# A nanobody against serine acetyltransferase

The target is serine acetyltransferase from Bacillota: MKEKKEKFFKSIKRRDPAARYALQILLTYPGVKAIIWYRVAHFFFSKLHLKLIGEMIAFITRKRTGIEIHPGCKIGRNLFIDHGMGVVIGETATIGDNCTMYHGVTLGAIANKEVDGRRHPTIGSNVMLGAKATILGPVTIGDNAKIGANSLVISDVKANEVLKAPLPKQKSDK

The starting nanobody, numbered sequentially rather than by an antibody scheme: QVQLVESGGGLVQPGRSLRLSCAASGYTIYLLTMAWYRQAPGKQRELVASIDDDGNTNYADSVKGRFTISRDNGKNTVYLQMNSLKPEDTAVYYCNVKGTSYWGQGTQVTVSS

Computed backbone of the complex, before any changes:
Amino acid sequence: MKEKKEKFFKSIKRRDPAARYALQILLTYPGVKAIIWYRVAHFFFSKLHLKLIGEMIAFITRKRTGIEIHPGCKIGRNLFIDHGMGVVIGETATIGDNCTMYHGVTLGAIANKEVDGRRHPTIGSNVMLGAKATILGPVTIGDNAKIGANSLVISDVKANEVLKAPLPKQKSDK
Amino acid sequence: QVQLVESGGGLVQPGRSLRLSCAASGYTIYLLTMAWYRQAPGKQRELVASIDDDGNTNYADSVKGRFTISRDNGKNTVYLQMNSLKPEDTAVYYCNVKGTSYWGQGTQVTVSS
């Protein structure tokens, strides 16, 4: 879909000042490797219906990058996973275009919550998911939302919303 | 604010056609499975048609051959073309992102002489 879209490597260079050129990104950015191999795994899993092959590619990718992306999930263009270790993206998750996520983000399920086969979050476009944000269940995160670090999200989030985890109380605050 | 807005319903005679639209805002829908449901008075809401991100469609048996679901991802919109309408198609028609609790408010379709 869509009209003219920013290419993946160009989007990484724009979003990360440490990025210099495509080979440097390919060799040293685990989130980039994880997305490239996810595209291969997804093709085997979802388009060719060779599920075990897709799962094996995802397993190897997890070993090499610390990033677990189930081959069945649907990821739009230009997802940037920064640092990436500890990311888990479940089988029925959907992530729109131009999202950013940091290490430790979980798009997971909640026991006994399933709607029409969907157990994992649906993330819109241009969403930022802060480090260790945990989003569980078949909830929906609207376009352009920003989910702050360490947030636990188990209900829908409106477009353009900004969520922050509660700060710990300091002794002087109370 | 409503993120799914249905339109195109109305009163029509049997045998005529209507085209329903569901415009999504605040969400980019091109990777999602979209569905139309309907609910007639006194009945449970039932699936009418669905379309996945690859364009594969499913239809309820009662509407096969008469209804066509389609999507225009550039407009972030899903359509239901309803041909050869019958009185039993009378219902409120709802748009839904399948697998979520997100529903439109519905649009009334009434097929009556």

All structures and binding effects described here are computed predictions, not measurements.

## CDR3 and CDR1 against the target's loops

The modeled complex suggests that Y102->D in the binder's CDR3 leaves binding about unchanged. The tyrosine lies against the target's T140 and D156, whereas the aspartate gives up that packing and sits near the like charge of D156. The contacts do not explain why this costs so little. The starting design remains the running best.

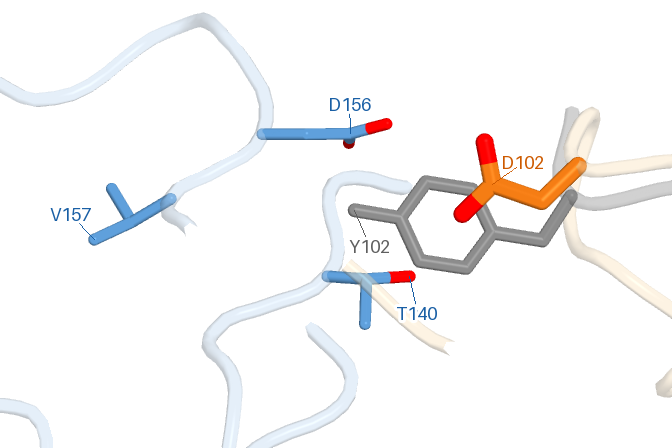
Y102->D near the target's T140, D156 and V157, with the old side chain gray, the new one orange and target residues blue. Throughout, dashed lines are the polar contacts of just the one model drawn; a bond that most other predictions lack is treated as absent in the text.

Benchmarked against the running best, the CDR1 variant with Y30->F and L31->F ranks far lower for predicted binding. Y30 hydrogen-bonds to the target's D97 and L31 rests against the target's I75 and T94, but the variant cannot be placed reliably. The missing hydroxyl at 30, the extra bulk at 31, or both could be responsible.

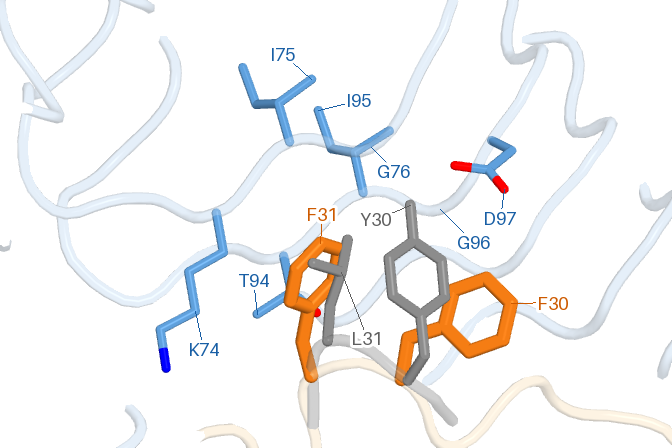
Y30->F and L31->F beside the target's K74, I75, T94 and D97.

Honestly, the mutant with Y27->W and Y102->W looks like a wash in the predictions. W27 keeps its backbone hydrogen bond to the target's D143 and spreads from T140 onto T122, I123 and G124. W102 hydrogen-bonds to the target's T140 but leaves D156. Meanwhile, the binder's G26 and T28 lose backbone hydrogen bonds with D143, and T28 loses its bond to the target's S125, perhaps offsetting the added packing.

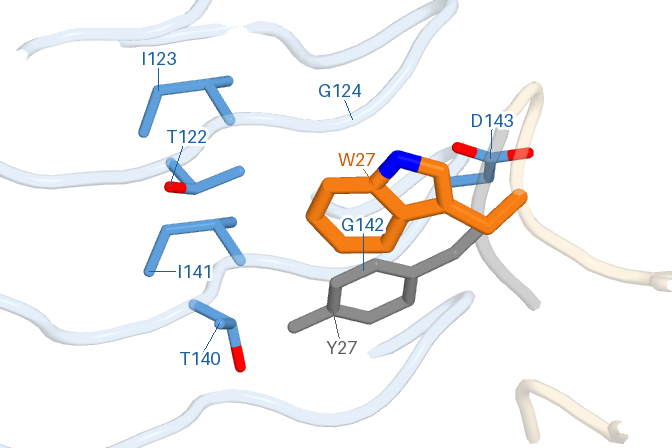
Y27->W among the target's T122, G124, T140 and D143.

For the variant with Y30->R and Y102->D, the predicted strength of binding grows. R30 replaces the tyrosine's hydrogen bond to the target's D97 with a salt bridge, despite the target's positive R77 nearby. D102 again sits near the target's D156, and the binder's L32 loses its packing with the target's T122. Since Y102->D alone is neutral, the arginine is the likely source of the gain. Both mutations enter the running best.

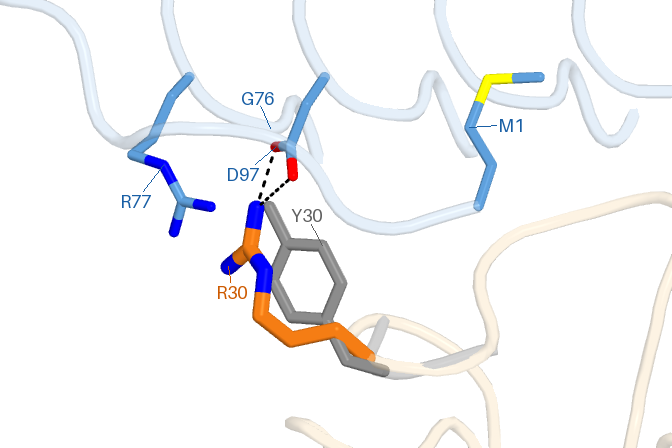
Y30->R beside the target's G76, R77 and D97.

## Around the target's D97 and D116

With R30->G and G99->A, the model suggests much looser binding than for the running best. No dependable pose emerges. Glycine cannot make the salt bridge to the target's D97, and alanine adds a methyl where the binder's CDR3 backbone hydrogen-bonds to the target's D116. Their effects cannot be separated.

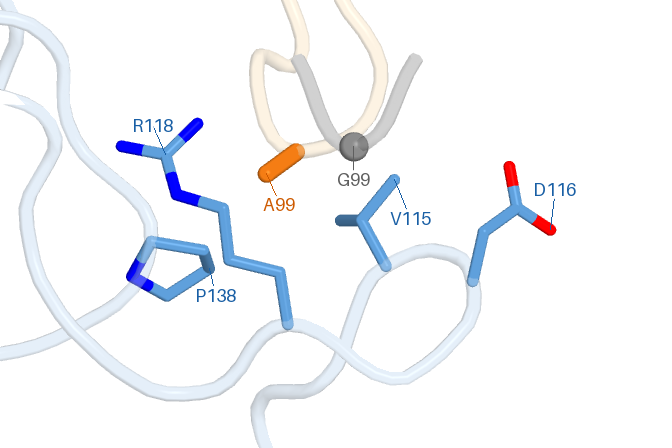
G99->A near the target's V115, D116, R118 and P138.

Against the running best, the R30->L variant ranks far lower for predicted binding. Its placement on the target is uncertain. Leucine offers the target's D97 neither a charge nor a hydrogen bond, so hydrophobic bulk alone appears insufficient here.

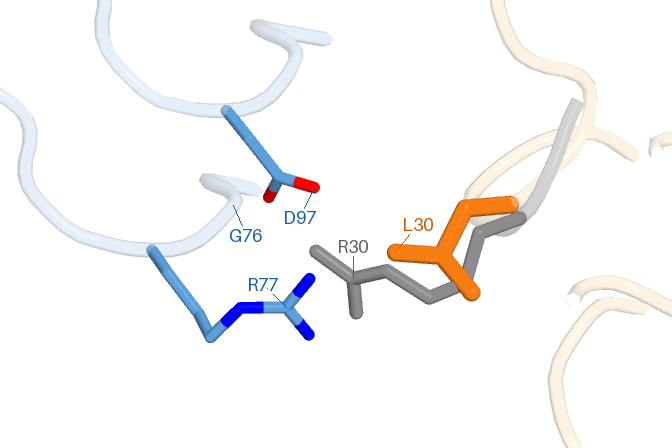
R30->L laid onto the earlier design's pose, by the target's G76, R77 and D97.

The R30->E mutant looks like a large step backward in the predictions. Again the model finds no convincing arrangement. Glutamate might pair with the target's R77, but it would also face the negative D97, which seems to be the partner that matters.

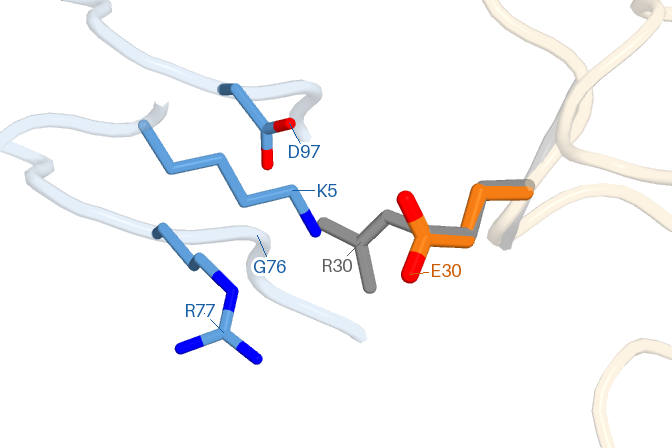
R30->E near the target's K5, R77 and D97.

## CDR1 and CDR3 around the target's T140

For the Y27->M variant, binding is predicted to strengthen. Methionine keeps the tyrosine's contact with the target's T140 and adds G124, although the binder's T28 loses its hydrogen bond to the target's S125. A flexible, unbranched side chain may fit this surface more comfortably than a ring. M27 joins the running best.

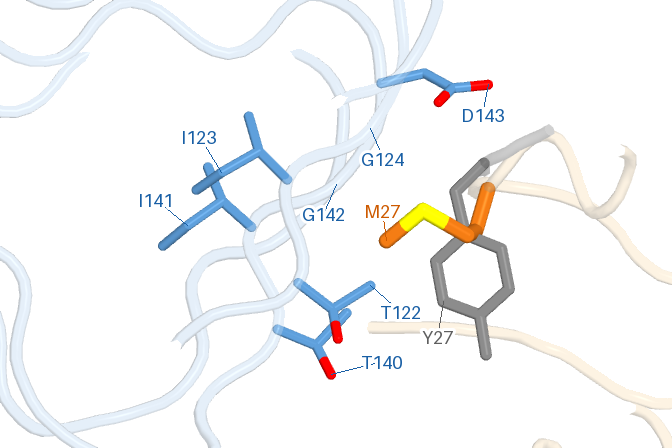
Y27->M among the target's G124, T140, I141 and D143.

The modeling suggests that R30->Q, G99->D and T100->Q together loosen binding sharply. The variant has no trustworthy pose. Neutral glutamine cannot replace the salt bridge to the target's D97. The binder's G99 and T100 only graze the target, around D116 and T140 respectively, and an aspartate at 99 could repel D116. Any of these changes may contribute.

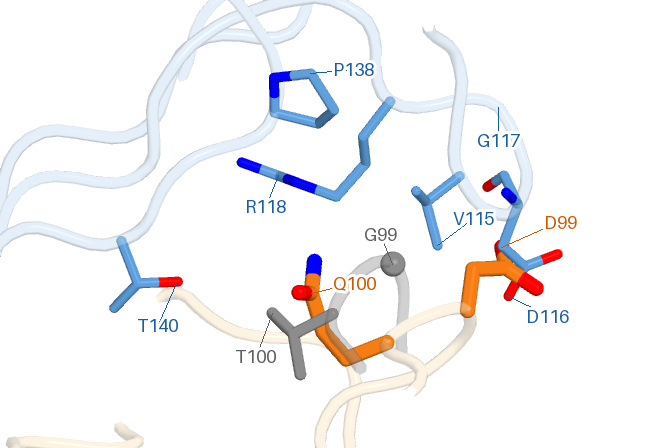
G99->D and T100->Q laid onto the earlier design's pose, near the target's V115, D116 and T140.

Compared with the running best, the G26->K variant ranks about equally for predicted binding. The backbone hydrogen bond to the target's D143 survives, the lysine reaches the target's A159, and the binder's M27 picks up the target's T122. Position 26 seems to work mainly through its backbone, and the glycine stays.

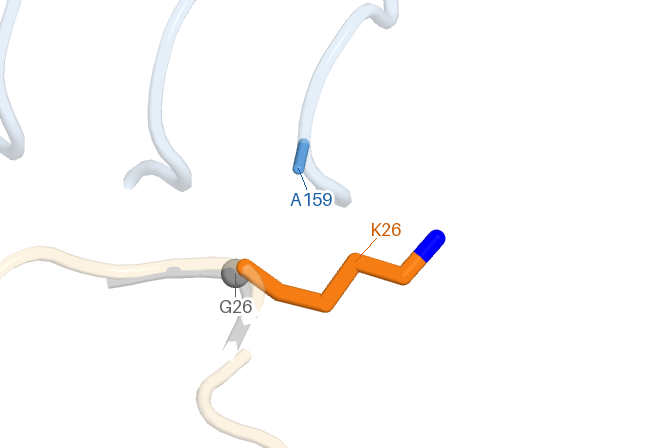
G26->K beside the target's A159.

## The target's K47 and K74, and the neighboring loops

The mutant with L31->V, D53->N and D54->Y looks like a major step backward in the model. It cannot be positioned with confidence. Valine shortens the side chain touching the target's I75 and T94, while the CDR2 mutations remove the charges that pair D53 with the target's K74 and D54 with its K47. Losing those salt bridges is a plausible cause, though not an isolated one.

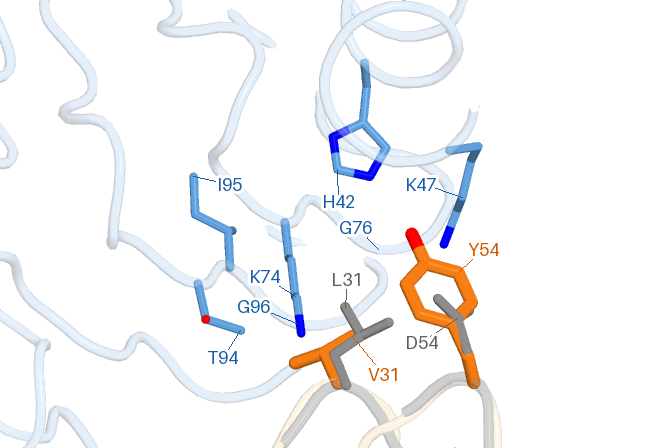
L31->V and D54->Y laid onto the earlier design's pose, near the target's K47, K74 and T94.

With T33->D, N58->D and K98->R, the expected strength of binding grows. T33 has no stable partner, whereas D33 forms a salt bridge with the target's K74, which the binder's D53 also engages. R98 keeps the lysine's salt bridge to the target's D116, and position 58 makes no lasting contact either way. The new ion pair is a tempting explanation, but no mutation can be credited alone. All three pass into the running best.

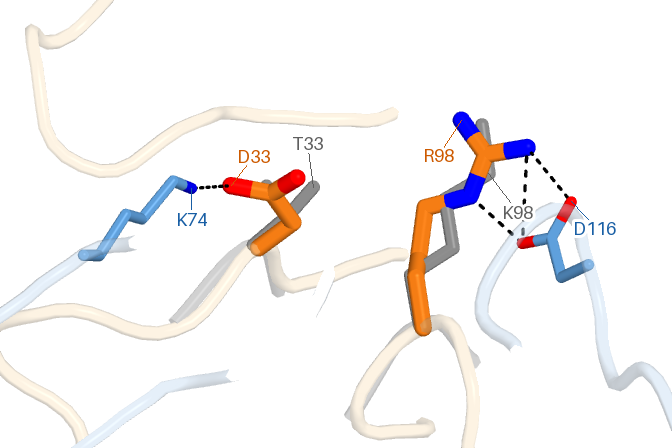
T33->D and K98->R with the target's K74 and D116.

The modeled complex suggests that R30->Y greatly loosens binding relative to the running best. Tyrosine still touches and hydrogen-bonds to the target's D97, but the salt bridge is gone, as is a backbone hydrogen bond between the binder's framework Q1 and the target's V157. This single mutation supports the idea that a positive charge serves D97 better than a neutral donor.

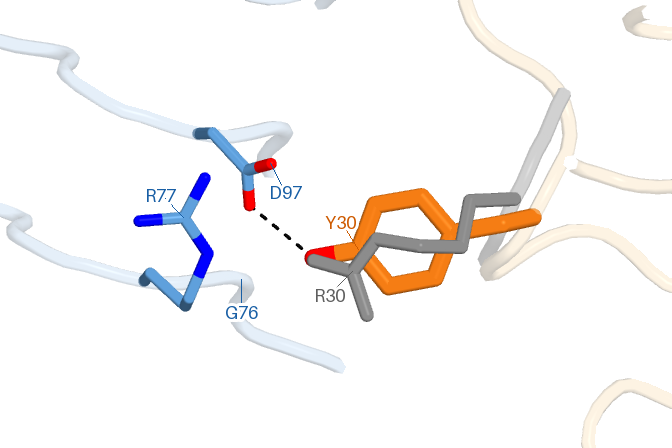
R30->Y beside the target's G76, R77 and D97.

Set against the running best, the variant with R30->Y, L31->I and L32->S ranks far lower for predicted binding. Y30 again trades the salt bridge for a hydrogen bond. I31 shifts from the target's T94 to K74 and I75, while S32, like leucine, only skims the target's T94 and T122. The binder's M27 and T28 gain hydrogen bonds and T100 gains packing, but Q1 loses its bond to the target's V157 and M27 leaves the target's G124. The gains evidently do not make up for the losses.

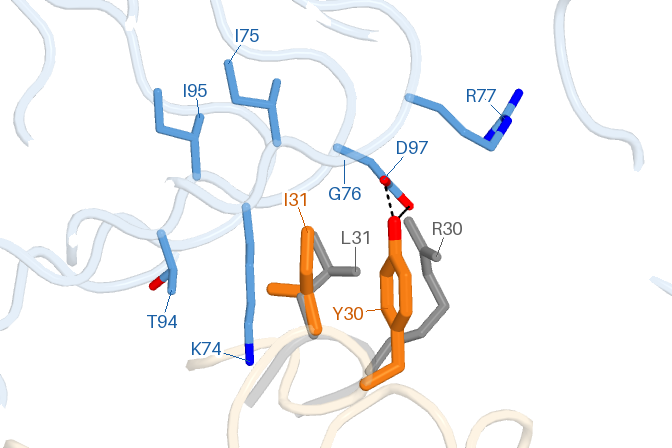
R30->Y and L31->I near the target's K74, I75, T94 and D97.

The mutant with D53->Y, D54->R and S101->D looks like a big step backward in the predictions. Y53 still lies against the target's K74 but cannot form a salt bridge. R54 gives up the ion pair with the target's K47 and merely brushes H42, S46 and K47. D101 loses serine's faint contact with the target's V115. Although the binder's L31 gains a backbone hydrogen bond to K74, these lysines probably need acidic partners.

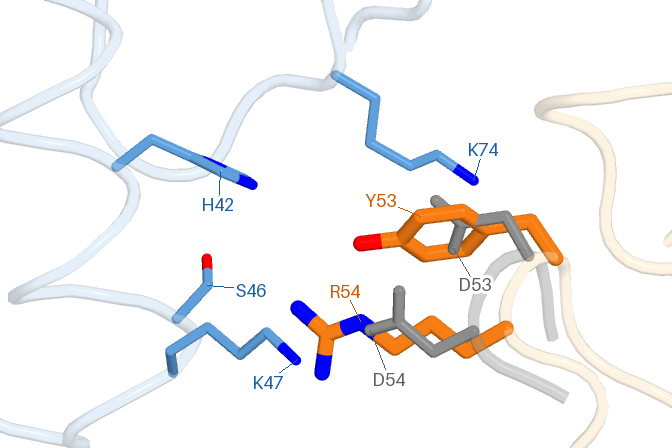
D53->Y and D54->R by the target's H42, S46, K47 and K74.

For the variant with L32->V, D33->E and S101->D, the predicted strength of binding shrinks. V32 stays marginal near the target's T94 and T122, and D101 has no steady partner. E33 keeps the charge but loses the salt bridge to the target's K74, suggesting that side-chain length matters. The binder's D102 gains contact with the target's T140, while Q1 loses its bond to V157 and M27 slips off G124. The running best is unchanged.

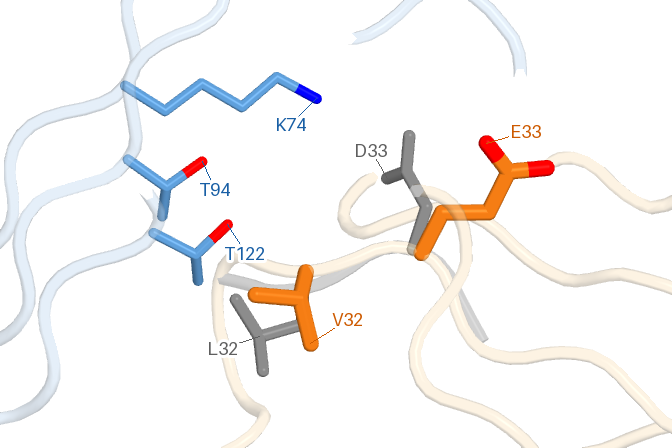
L32->V and D33->E near the target's K74, T94 and T122.

## The whole interface

The best design overall carries Y27->M, Y30->R, T33->D, N58->D, K98->R and Y102->D. It is predicted to bind far better than the start, with moderate confidence in the modeled interface.

Its sequence is: QVQLVESGGGLVQPGRSLRLSCAASGMTIRLLDMAWYRQAPGKQRELVASIDDDGNTDYADSVKGRFTISRDNGKNTVYLQMNSLKPEDTAVYYCNVRGTSDWGQGTQVTVSS

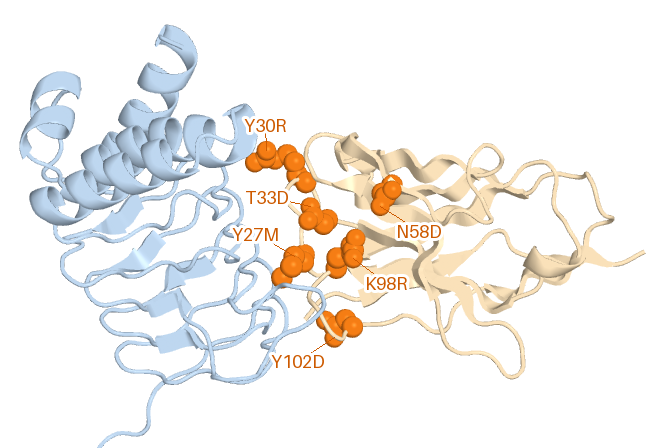
The final complex, with the target pale blue, the binder pale orange and side chains that differ from the start as orange spheres.

The predictions favor a binder that matches the charges on this target. The clearest preference is arginine at binder position 30, facing the target's D97. They also favor aspartates at 33 and 53 for the target's K74, aspartate at 54 for K47, and a basic residue at 98 for D116, though these were only varied in combination.

Alongside those ion pairs, the models favor methionine at binder position 27 against the target's G124, T140 and I141. The best design also keeps leucine at 31 against the target's T94, with backbone hydrogen bonds from G26 and T28 to the target's D143 and from Q1 to V157. Binder positions 26 and 102 appear tolerant of the side chains tried. The changes to avoid, on these predictions, are a neutral or acidic residue at 30, removal of the CDR2 acids and, more tentatively, a longer acid at 33 or a side chain at 99.